An antibody Fv against a bacterial SUI1 domain-containing protein

The target was a bacterial SUI1 domain-containing protein: MRQESYKKQVPQGTQVYSTDPDPLPPPAAPDPGPPPKQQTARIWRDSKRRKGKTVTVIGGLQHDPATFEELLKTLKKSLGAGGTFKDGEIEIQGDHREAISAFFLKLGYKVKAVGG

The starting Fv, numbered sequentially along each chain, was: VH: EVKLHQSGAELVNPGASVKISCKAPGYTSRTNYIEWVKQRPGHGLEWIGEINLEDGDTNYNEKFKDKATFTADTSSNTAYMQLSSLTSDDSAVYYCAKDAIIYWGQGTTVTVSS VL: DIELTQSPSSMYASLGERVTITCKASQDVKGYLNWFQQKPGKSPKTLIYHASRLKDGVPSRFSGSGSGQDYSLIISSLEFEDMGIYYCLQSGSPTSTFGGGTKLELK

Co-folded model of the target and the binder:
Amino acid sequence: MRQESYKKQVPQGTQVYSTDPDPLPPPAAPDPGPPPKQQTARIWRDSKRRKGKTVTVIGGLQHDPATFEELLKTLKKSLGAGGTFKDGEIEIQGDHREAISAFFLKLGYKVKAVGG
Amino acid sequence: EVKLHQSGAELVNPGASVKISCKAPGYTSRTNYIEWVKQRPGHGLEWIGEINLEDGDTNYNEKFKDKATFTADTSSNTAYMQLSSLTSDDSAVYYCAKDAIIYWGQGTTVTVSS
Amino acid sequence: DIELTQSPSSMYASLGERVTITCKASQDVKGYLNWFQQKPGKSPKTLIYHASRLKDGVPSRFSGSGSGQDYSLIISSLEFEDMGIYYCLQSGSPTSTFGGGTKLELK
């Protein structure tokens, strides 16, 4: 069950209106990984620097890069916070562990705290 | 600091069952698992399993799947572990913990009499 | 199940020494490894989460490192209050596993 955060997943096929009667088949879609209910979002707080800067990190997910990009975009917008994606992990500025946990649960993921 | 509160010590007969409770403070998230840990006197820690207070999802250590049963009362933020068919090997301190075993309960001592 | 092997199983150390305790996993646990201290008659106390993150309130002489299958807990300068038993725990799979523990005693 992938919800609204994936609505924008790429237009796979592309397209759509066409007067071309035999377009080439689209390339095989990237594998988005297991469905949410077979994945666990692992969430912890990380203090990036001694100035008390805090991020919330989300790891343990298996998705293609486009899906990670969409998740990141949605989280940043929903939380009004900066963020980045690096090495399979999403980082969101601030301590948003509760809200991010609720976000992934609503999308059907299992969620585990890692610490913080 | 978050503190989990467990029910009190139990002295029980062999073959009986016992149910241990673990209450998390009401301000803690129910989106995470309550985990259960066994420690016999003079022994290390053993992970028994876990239950998610939000949706009741469980994971059991295979060693304990026929010994322990987890339930939860989401409205009271309380998890329960029932131990069945008790033997002397079940005499131990049982801990609950939360958030990847970051917060611990005080332990519940179960003593199975001979 | 993922096995965790702690080394050493027990050790003696002097005040002020640097102490290193290791935890080796039978497979990659992707940094989902925590460290705990337990004193006699007490609940365990969390020191480190996610391999290297110090829990708030834990003295800065404690640190953790490692990745993949190999992790370490380090006490930079041993204090009297650090005696006890130390455990690692992996939570990289749906079923978590404790290491066998390391008993740390004052020489």
């Amino acid at each position: 069950m992938r919800q609204e955060s994936y609505k924008k997943q790429v237009p796979q096929g592309t397209q759509v209106y066409s007067t071309d009667p035999d377009p080439l088949p689209p390339p095989a879609a990237p594998d988005p990984g297991p469905p949410p209910k077979q994945q666990t979002a692992r969430i912890w707080r990380d203090s990036k620097r001694r100035k008390g800067k805090t991020v919330t990190v989300i790891g343990g997910l298996q998705h293609d890069p486009a899906t990670f990009e969409e998740l990141l975009k949605t989280l940043k917008k929903s939380l009004g916070a900066g963020g980045t994606f690096k090495d399979g992990e999403i980082e969101i500025q601030g301590d948003h562990r509760e809200a991010i946990s609720a976000f992934f649960l609503k999308l059907g993921y299992k969620v585990k705290a890692v610490g913080g | 600091e978050v503190k989990l509160h467990q029910s009190g010590a139990e002295l029980v007969n062999p073959g009986a069952s016992v149910k241990i409770s673990c209450k998390a403070p009401g301000y803690t998230s129910r989106t995470n698992y309550i985990e259960w840990v066994k420690q016999r006197p003079g022994h290390g820690l053993e992970w028994i399993g876990e239950i998610n207070l939000e949706d009741g999802d469980t994971n059991y250590n295979e060693k304990f799947k026929d010994k322990a049963t987890f339930t939860a009362d989401t409205s009271s933020n309380t998890a329960y572990m029932q131990l069945s068919s008790l033997t002397s090997d079940d005499s131990a301190v049982y801990y609950c913990a939360k958030d990847a075993i970051i917060y611990w309960g005080q332990g519940t001592t179960v003593t199975v009499s001979s | 199940d993922i096995e965790l092997t702690q080394s050493p199983s027990s050790m003696y150390a002097s005040l002020g020494e640097r102490v290193t305790i290791t935890c080796k996993a039978s497979q990659d646990v992707k940094g989902y490894l925590n460290w705990f201290q337990q004193k006699p008659g007490k609940s365990p106390k969390t020191l480190i989460y996610h391999a290297s993150r110090l829990k708030d309130g834990v003295p800065s002489r404690f640190s953790g490192s490692g990745s993949g299958q190999d992790y370490s807990l380090i006490i930079s300068s041993l204090e009297f209050e650090d005696m006890g038993i130390y455990y690692c725990l992996q939570s990289g799979s749906p079923t978590s596993t404790f290491g066998g523990g390391t008993k740390l005693e004052l020489k």

Every structure and outcome here came from computational prediction, and none was measured in an experiment.

The first trial made two substitutions, light R53→K in CDR-L2 and light G92→A in CDR-L3, and the predicted interaction gained strength over the starting design. Lysine kept arginine's salt bridge to target D46, and alanine kept glycine's backbone hydrogen bond to target R42. The contacts therefore did not explain the gain, and neither change could be credited alone. This variant became the working design.

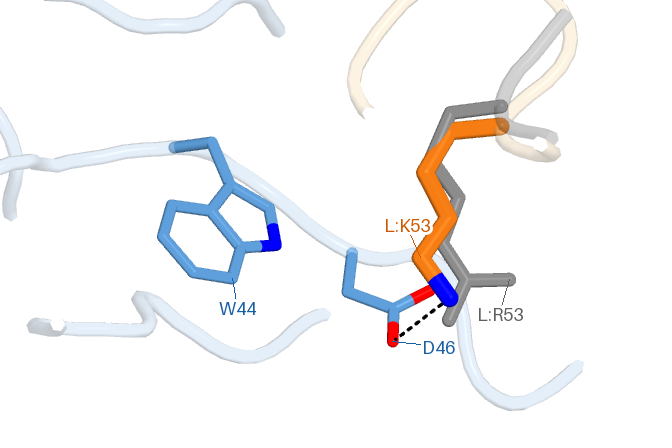
Light R53→K beside target W44 and D46, with the old side chain in gray, the new one in orange and target residues in blue. In every panel, a dashed line is a polar contact in that particular model; the text counts only contacts that most of the models share.

In CDR-L2, light H50→Y weakened predicted binding. Both rings rested against target W44 and V114, and tyrosine added a hydrogen bond to target E89, while heavy S29 gained one to target E98. The larger ring may have fitted less comfortably, but the contacts showed no clear cause for the loss. Histidine stayed.

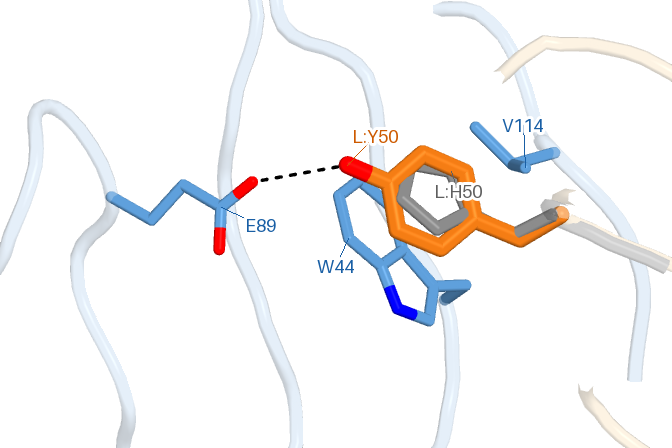
Light H50→Y with target W44, E89 and V114.

The next trial combined heavy Y33→F, light N34→D and light A92→T. Put simply, the binder was predicted to stick less tightly. Phenylalanine still lay against target K112, but aspartate lost a glancing contact with target V114, and threonine gave up the backbone hydrogen bond to target R42. Light Y32 and H50 also came away from target V114, and heavy D99 from target A113. This broad loosening probably mattered, and all three substitutions were dropped.

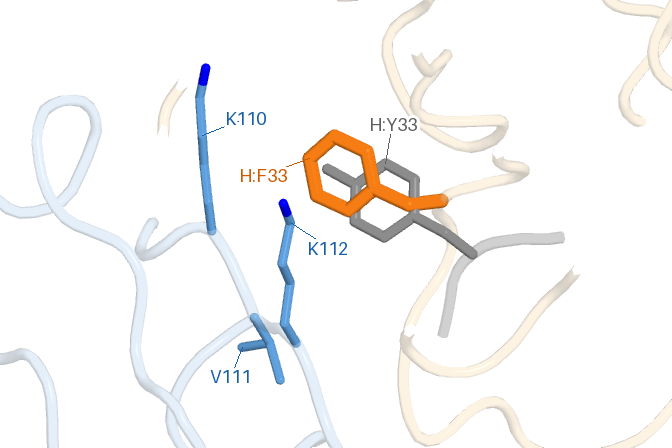
Heavy Y33→F with target K110, V111 and K112.

Heavy I102→T, in CDR-H3, strengthened modelled binding. Isoleucine had simply rested on target G115. Threonine kept that contact and added a hydrogen bond to its backbone, while light N34 gained one to the backbone of target V114. Glycine leaves its backbone exposed, so a small polar neighbour plausibly suited this end of the target. The threonine joined the working design.

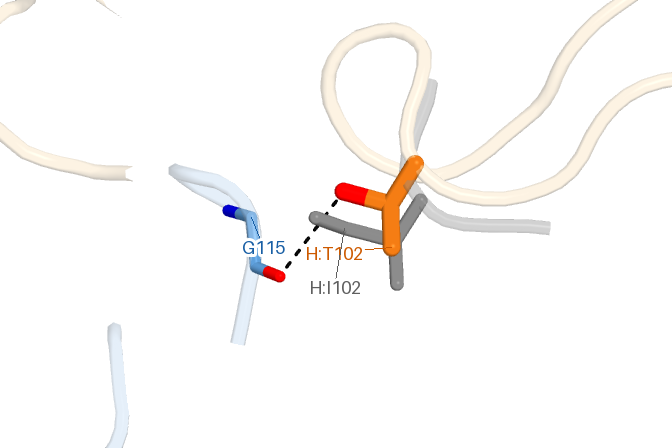
Heavy I102→T beside target G115.

After light Y32→F, in CDR-L1, the binder was expected to bind more loosely. Tyrosine had nestled against target R42, W44 and V114 and hydrogen-bonded to the backbone of target G60. Phenylalanine preserved the packing but, lacking the hydroxyl, lost that bond, and the bond from light N34 to target V114 went too. The hydroxyl appeared to help anchor the ring, and tyrosine was retained.

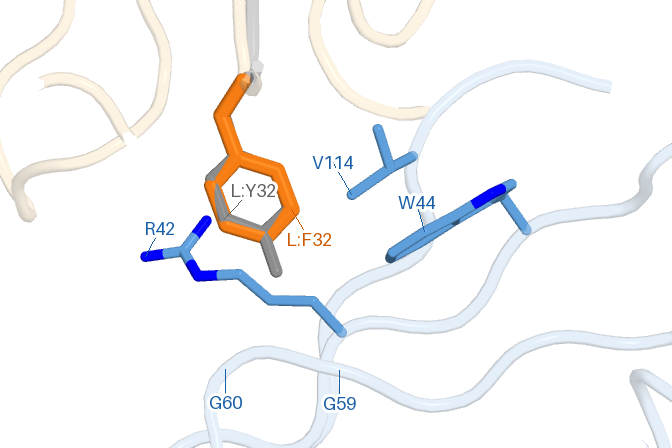
Light Y32→F among target R42, W44, G59, G60 and V114.

With light D56→E, in CDR-L2, the computed interaction kept about the strength of the working design. Either acid formed a salt bridge with target R45, suggesting that charge mattered more than length here. Heavy T102 lost its hydrogen bond to target G115 at no evident cost. The working design kept aspartate.

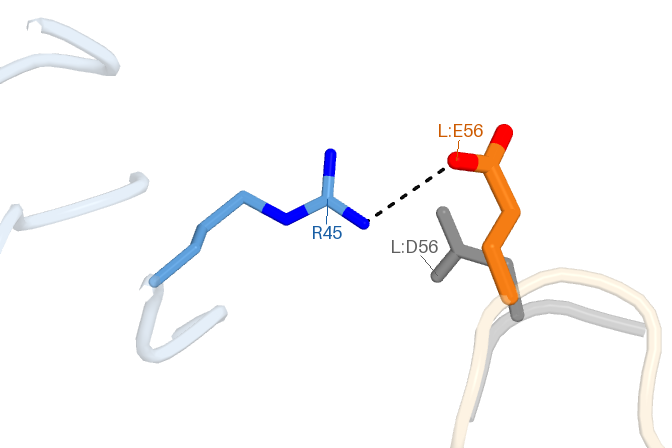
Light D56→E beside target R45.

Across CDR-L1 and CDR-L3, light Y32→V together with light S91→F greatly weakened predicted binding. The variant could not be placed reliably on the target, so its contacts were unknown. Both original residues had engaged target R42, and removing one ring while adding another nearby may have disrupted that site. The pair was discarded.

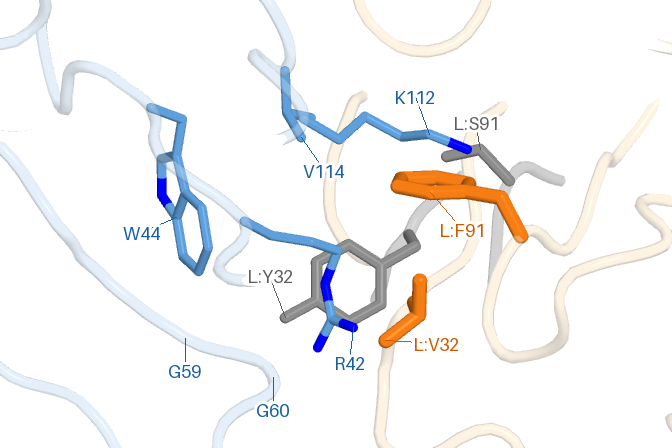
Light Y32→V and light S91→F with target R42, W44, G60, K112 and V114.

Light Y32→W, put simply, made the modelled binder stick far less tightly. Tryptophan touched target R42, W44 and G59, but lost tyrosine's contact with target V114 and its hydrogen bond to target G60. New contacts elsewhere, including a bond from light H50 to target E89, did not compensate. Being aromatic was apparently not enough, and tyrosine stayed.

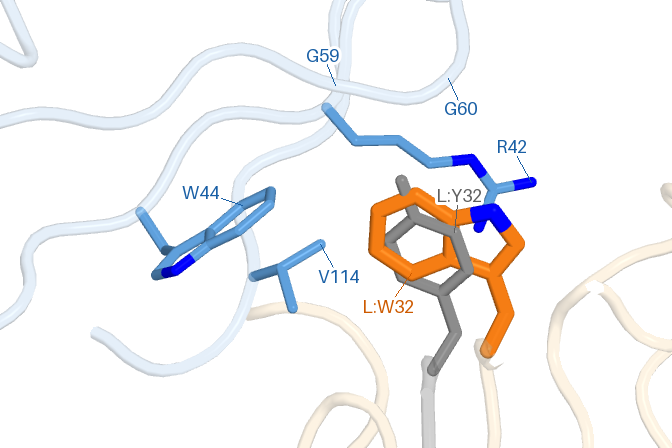
Light Y32→W among target R42, W44, G59, G60 and V114.

Light Y32→E sharply weakened computed binding. Glutamate formed a salt bridge with target R42, as one might expect, but abandoned target W44, V114 and G60, and light H50 also slipped off target V114. A charge pair seemed a poor exchange for a ring covering this partly hydrophobic patch. The substitution was not kept.

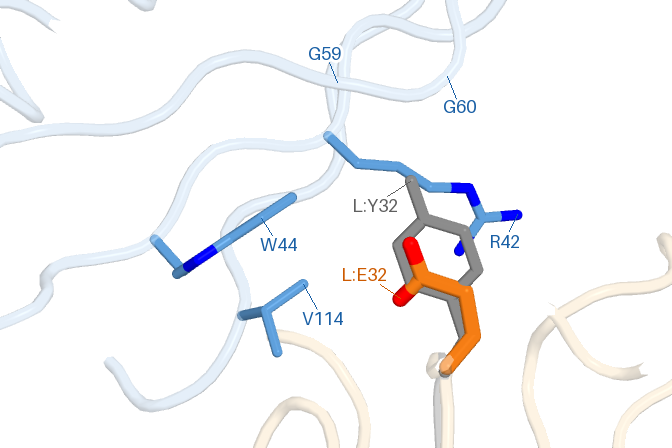
Light Y32→E among target R42, W44, G59, G60 and V114.

After heavy D99→S, in CDR-H3, the binder was predicted to hold more loosely. Aspartate had sat against target A113, whereas serine only grazed target A113, V114 and G115, and heavy T102 lost its bond to target G115. The smaller side chain may have supported the loop less well, and aspartate remained.

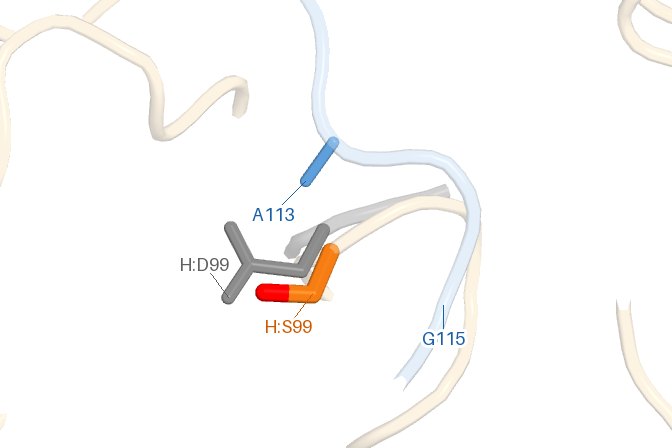
Heavy D99→S with target A113 and G115.

With heavy T31→F, Y33→I and T102→L together, the predicted interaction lost strength against the working design. Where threonine had made only faint contact, phenylalanine spread over target I43, E98, S101, V111 and A113. Isoleucine still met target K112, and leucine touched target G115 and G116 without the former hydrogen bond. Heavy D99 also left target A113. The added hydrophobic contact did not pay off, though no single substitution could be blamed, and none was kept.

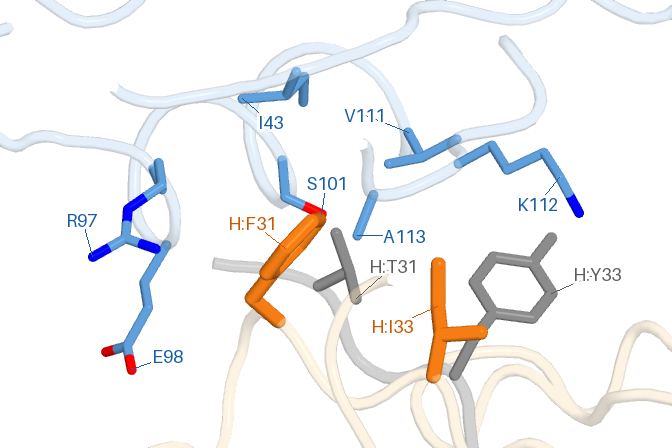
Heavy T31→F and Y33→I near target I43, E98, S101, V111, K112 and A113, with the old binder laid onto the new pose.

Within CDR-H3, heavy A100→Y with heavy T102→A weakened modelled binding. The original alanine had tucked against target V114, while the bulky tyrosine lay against target K112 instead. The new alanine still touched target G115 but made no hydrogen bond to it. Either loss could have mattered, and the working design stood.

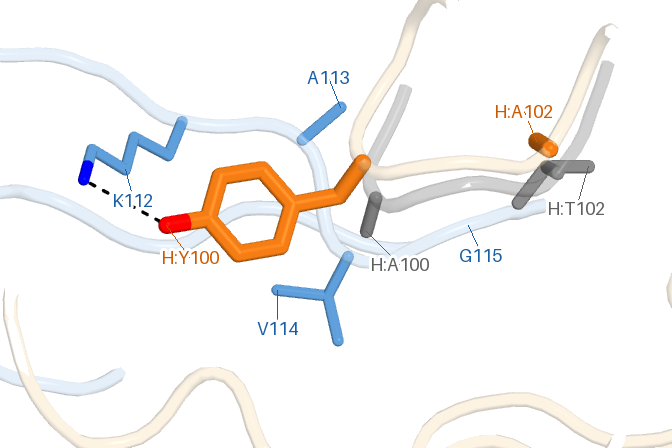
Heavy A100→Y and T102→A with target K112, A113, V114 and G115.

Then came light Y32→M, and in plain terms the binder was predicted to stick far less tightly. Methionine reached target R42 and W44 but neither V114 nor G60, and heavy T102 lost its bond to target G115. A flexible hydrophobic chain seemed unable to replace a flat ring tipped with a hydroxyl, so tyrosine remained.

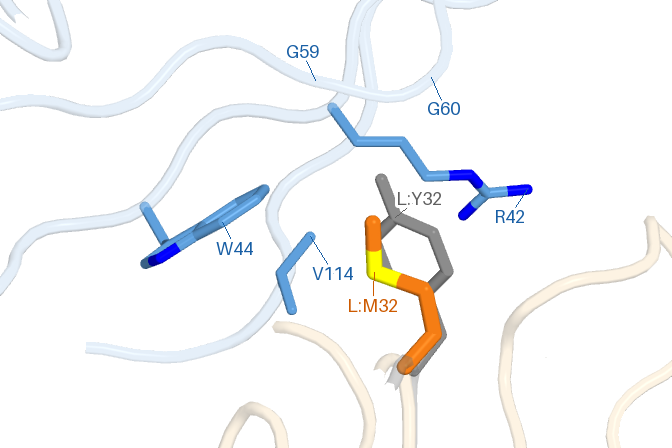
Light Y32→M among target R42, W44, G59, G60 and V114.

Heavy R30→V, heavy N52→D and light S93→G together strengthened predicted binding. In CDR-H1, arginine had placed a positive charge near target R97. Valine removed that likely repulsion, kept the backbone hydrogen bond to target S101 and settled against target A113. In CDR-H2, asparagine had lacked a steady partner, but aspartate formed a salt bridge with target K110, which also gained a bridge from heavy D55 and packing from heavy Y33. Glycine turned a marginal contact with target R42 into a backbone hydrogen bond, and light K55 replaced heavy T102 in bonding to target G115. Each substitution could have helped, and all three entered the working design.

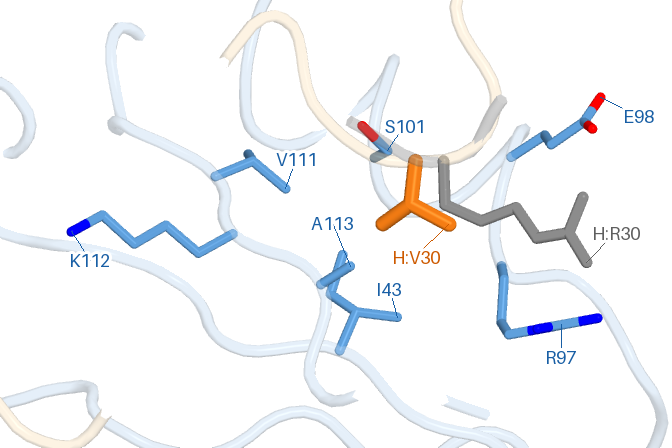
Heavy R30→V near target R97, E98, S101 and A113.

After heavy V30→K, the binder was expected to bind more loosely. The backbone bond to target S101 survived, but lysine left target A113 and put a positive charge back beside target R97. Heavy Y33 also lost target K110, and light P94 its bond to target K112. This single change supported the idea that like charges were costly here, and valine stayed.

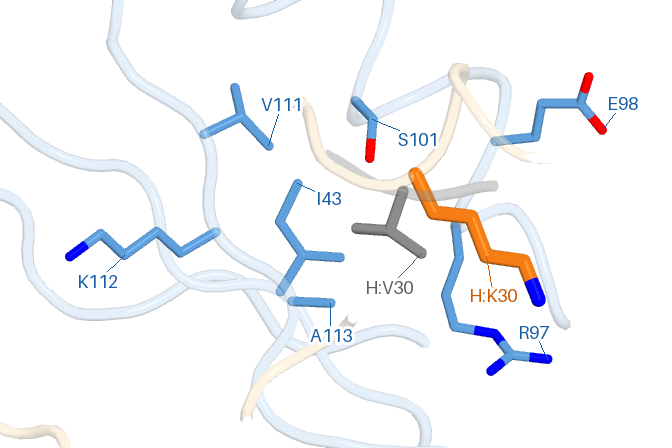
Heavy V30→K near target R97, E98, S101 and A113.

With heavy N32→G and light Y32→V, the computed interaction lost a great deal of strength against the working design. No trustworthy arrangement of the complex emerged. The asparagine had only brushed target L105, so losing the well-connected tyrosine was the likelier cause, although glycine might also have loosened CDR-H1. Neither was carried forward.

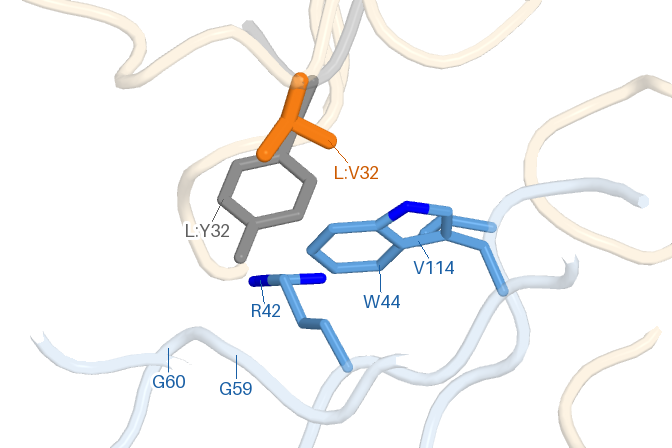
Light Y32→V with target R42, W44, G59, G60 and V114.

In CDR-H2 and CDR-L2, heavy E50→A with light H50→I greatly weakened predicted binding. Alanine erased the salt bridge to target K112, while isoleucine maintained histidine's contacts with target W44 and V114. Heavy T31, light N34 and light K55 lost their bonds to the target backbone at V111, V114 and G115, respectively. The missing salt bridge was a natural suspect, but it was not tested alone. Both substitutions were set aside.

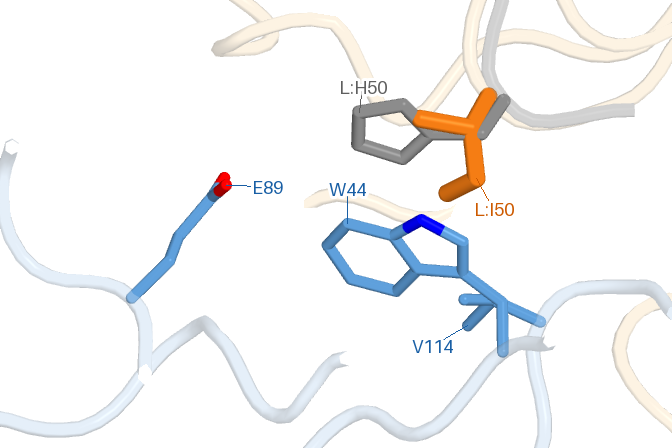
Light H50→I with target W44, E89 and V114.

Heavy V30→T, heavy D55→N and light Y32→M, put simply, made the modelled binder stick far less tightly. Threonine kept the backbone bond to target S101 but leaned on target R97 in place of A113. Neutral asparagine lost the salt bridge to target K110, and heavy D52 and Y33 let go of that lysine too. Methionine covered target R42, W44 and V114 without bonding to G60. It had been very damaging alone, so the cost of the heavy substitutions remained uncertain. The working design was unchanged.

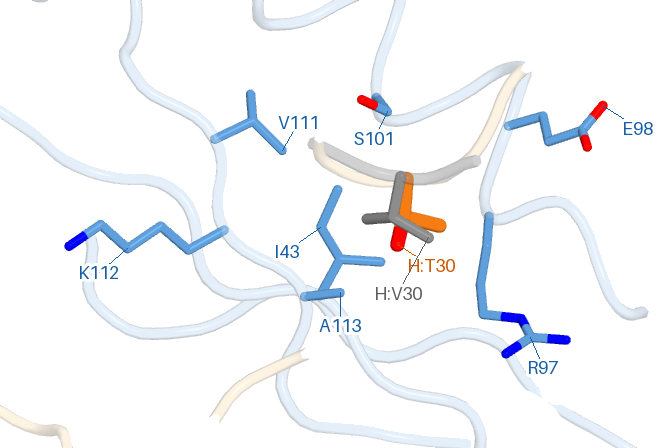
Heavy V30→T near target R97, E98, S101 and A113.

The best design overall carried heavy R30→V, N52→D and I102→T with light R53→K, G92→A and S93→G. It was predicted to bind far better than the start, with a confidently modelled interface.

Its sequence was: VH: EVKLHQSGAELVNPGASVKISCKAPGYTSVTNYIEWVKQRPGHGLEWIGEIDLEDGDTNYNEKFKDKATFTADTSSNTAYMQLSSLTSDDSAVYYCAKDAITYWGQGTTVTVSS VL: DIELTQSPSSMYASLGERVTITCKASQDVKGYLNWFQQKPGKSPKTLIYHASKLKDGVPSRFSGSGSGQDYSLIISSLEFEDMGIYYCLQSAGPTSTFGGGTKLELK

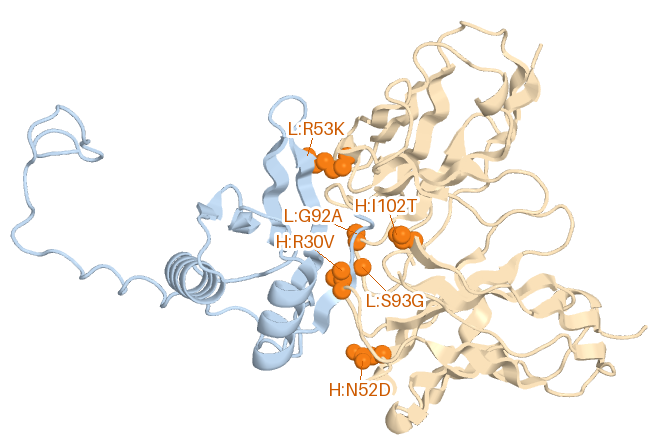
The whole final complex, with the target in pale blue, the binder in pale orange and side chains that differ from the start as orange spheres.

So what did this target want from a binder? Most clearly, the predictions favored tyrosine at light 32, with its ring against target R42, W44 and V114 and its hydroxyl reaching the backbone of target G60. Phenylalanine fared worse there, and tryptophan, glutamate and methionine far worse. On the same patch, histidine was preferred to tyrosine at light 50, and CDR-L3 held target R42 through its backbone, with small residues at light 92 and 93.

The favored designs also matched the target's charges. Acids at heavy 52, 55 and 57 surrounded target K110, heavy E50 met target K112, light K53 met target D46, and either acid at light 56 served target R45. Near the target's tail, the predictions preferred aspartate to serine at heavy 99 and threonine to isoleucine at heavy 102, although the threonine's hydrogen bond did not persist. They argued against a positive charge at heavy 30 beside target R97 and, less directly because the changes came in groups, against removing the acids facing the target's lysines or adding bulky rings at heavy 31, heavy 100 and light 91.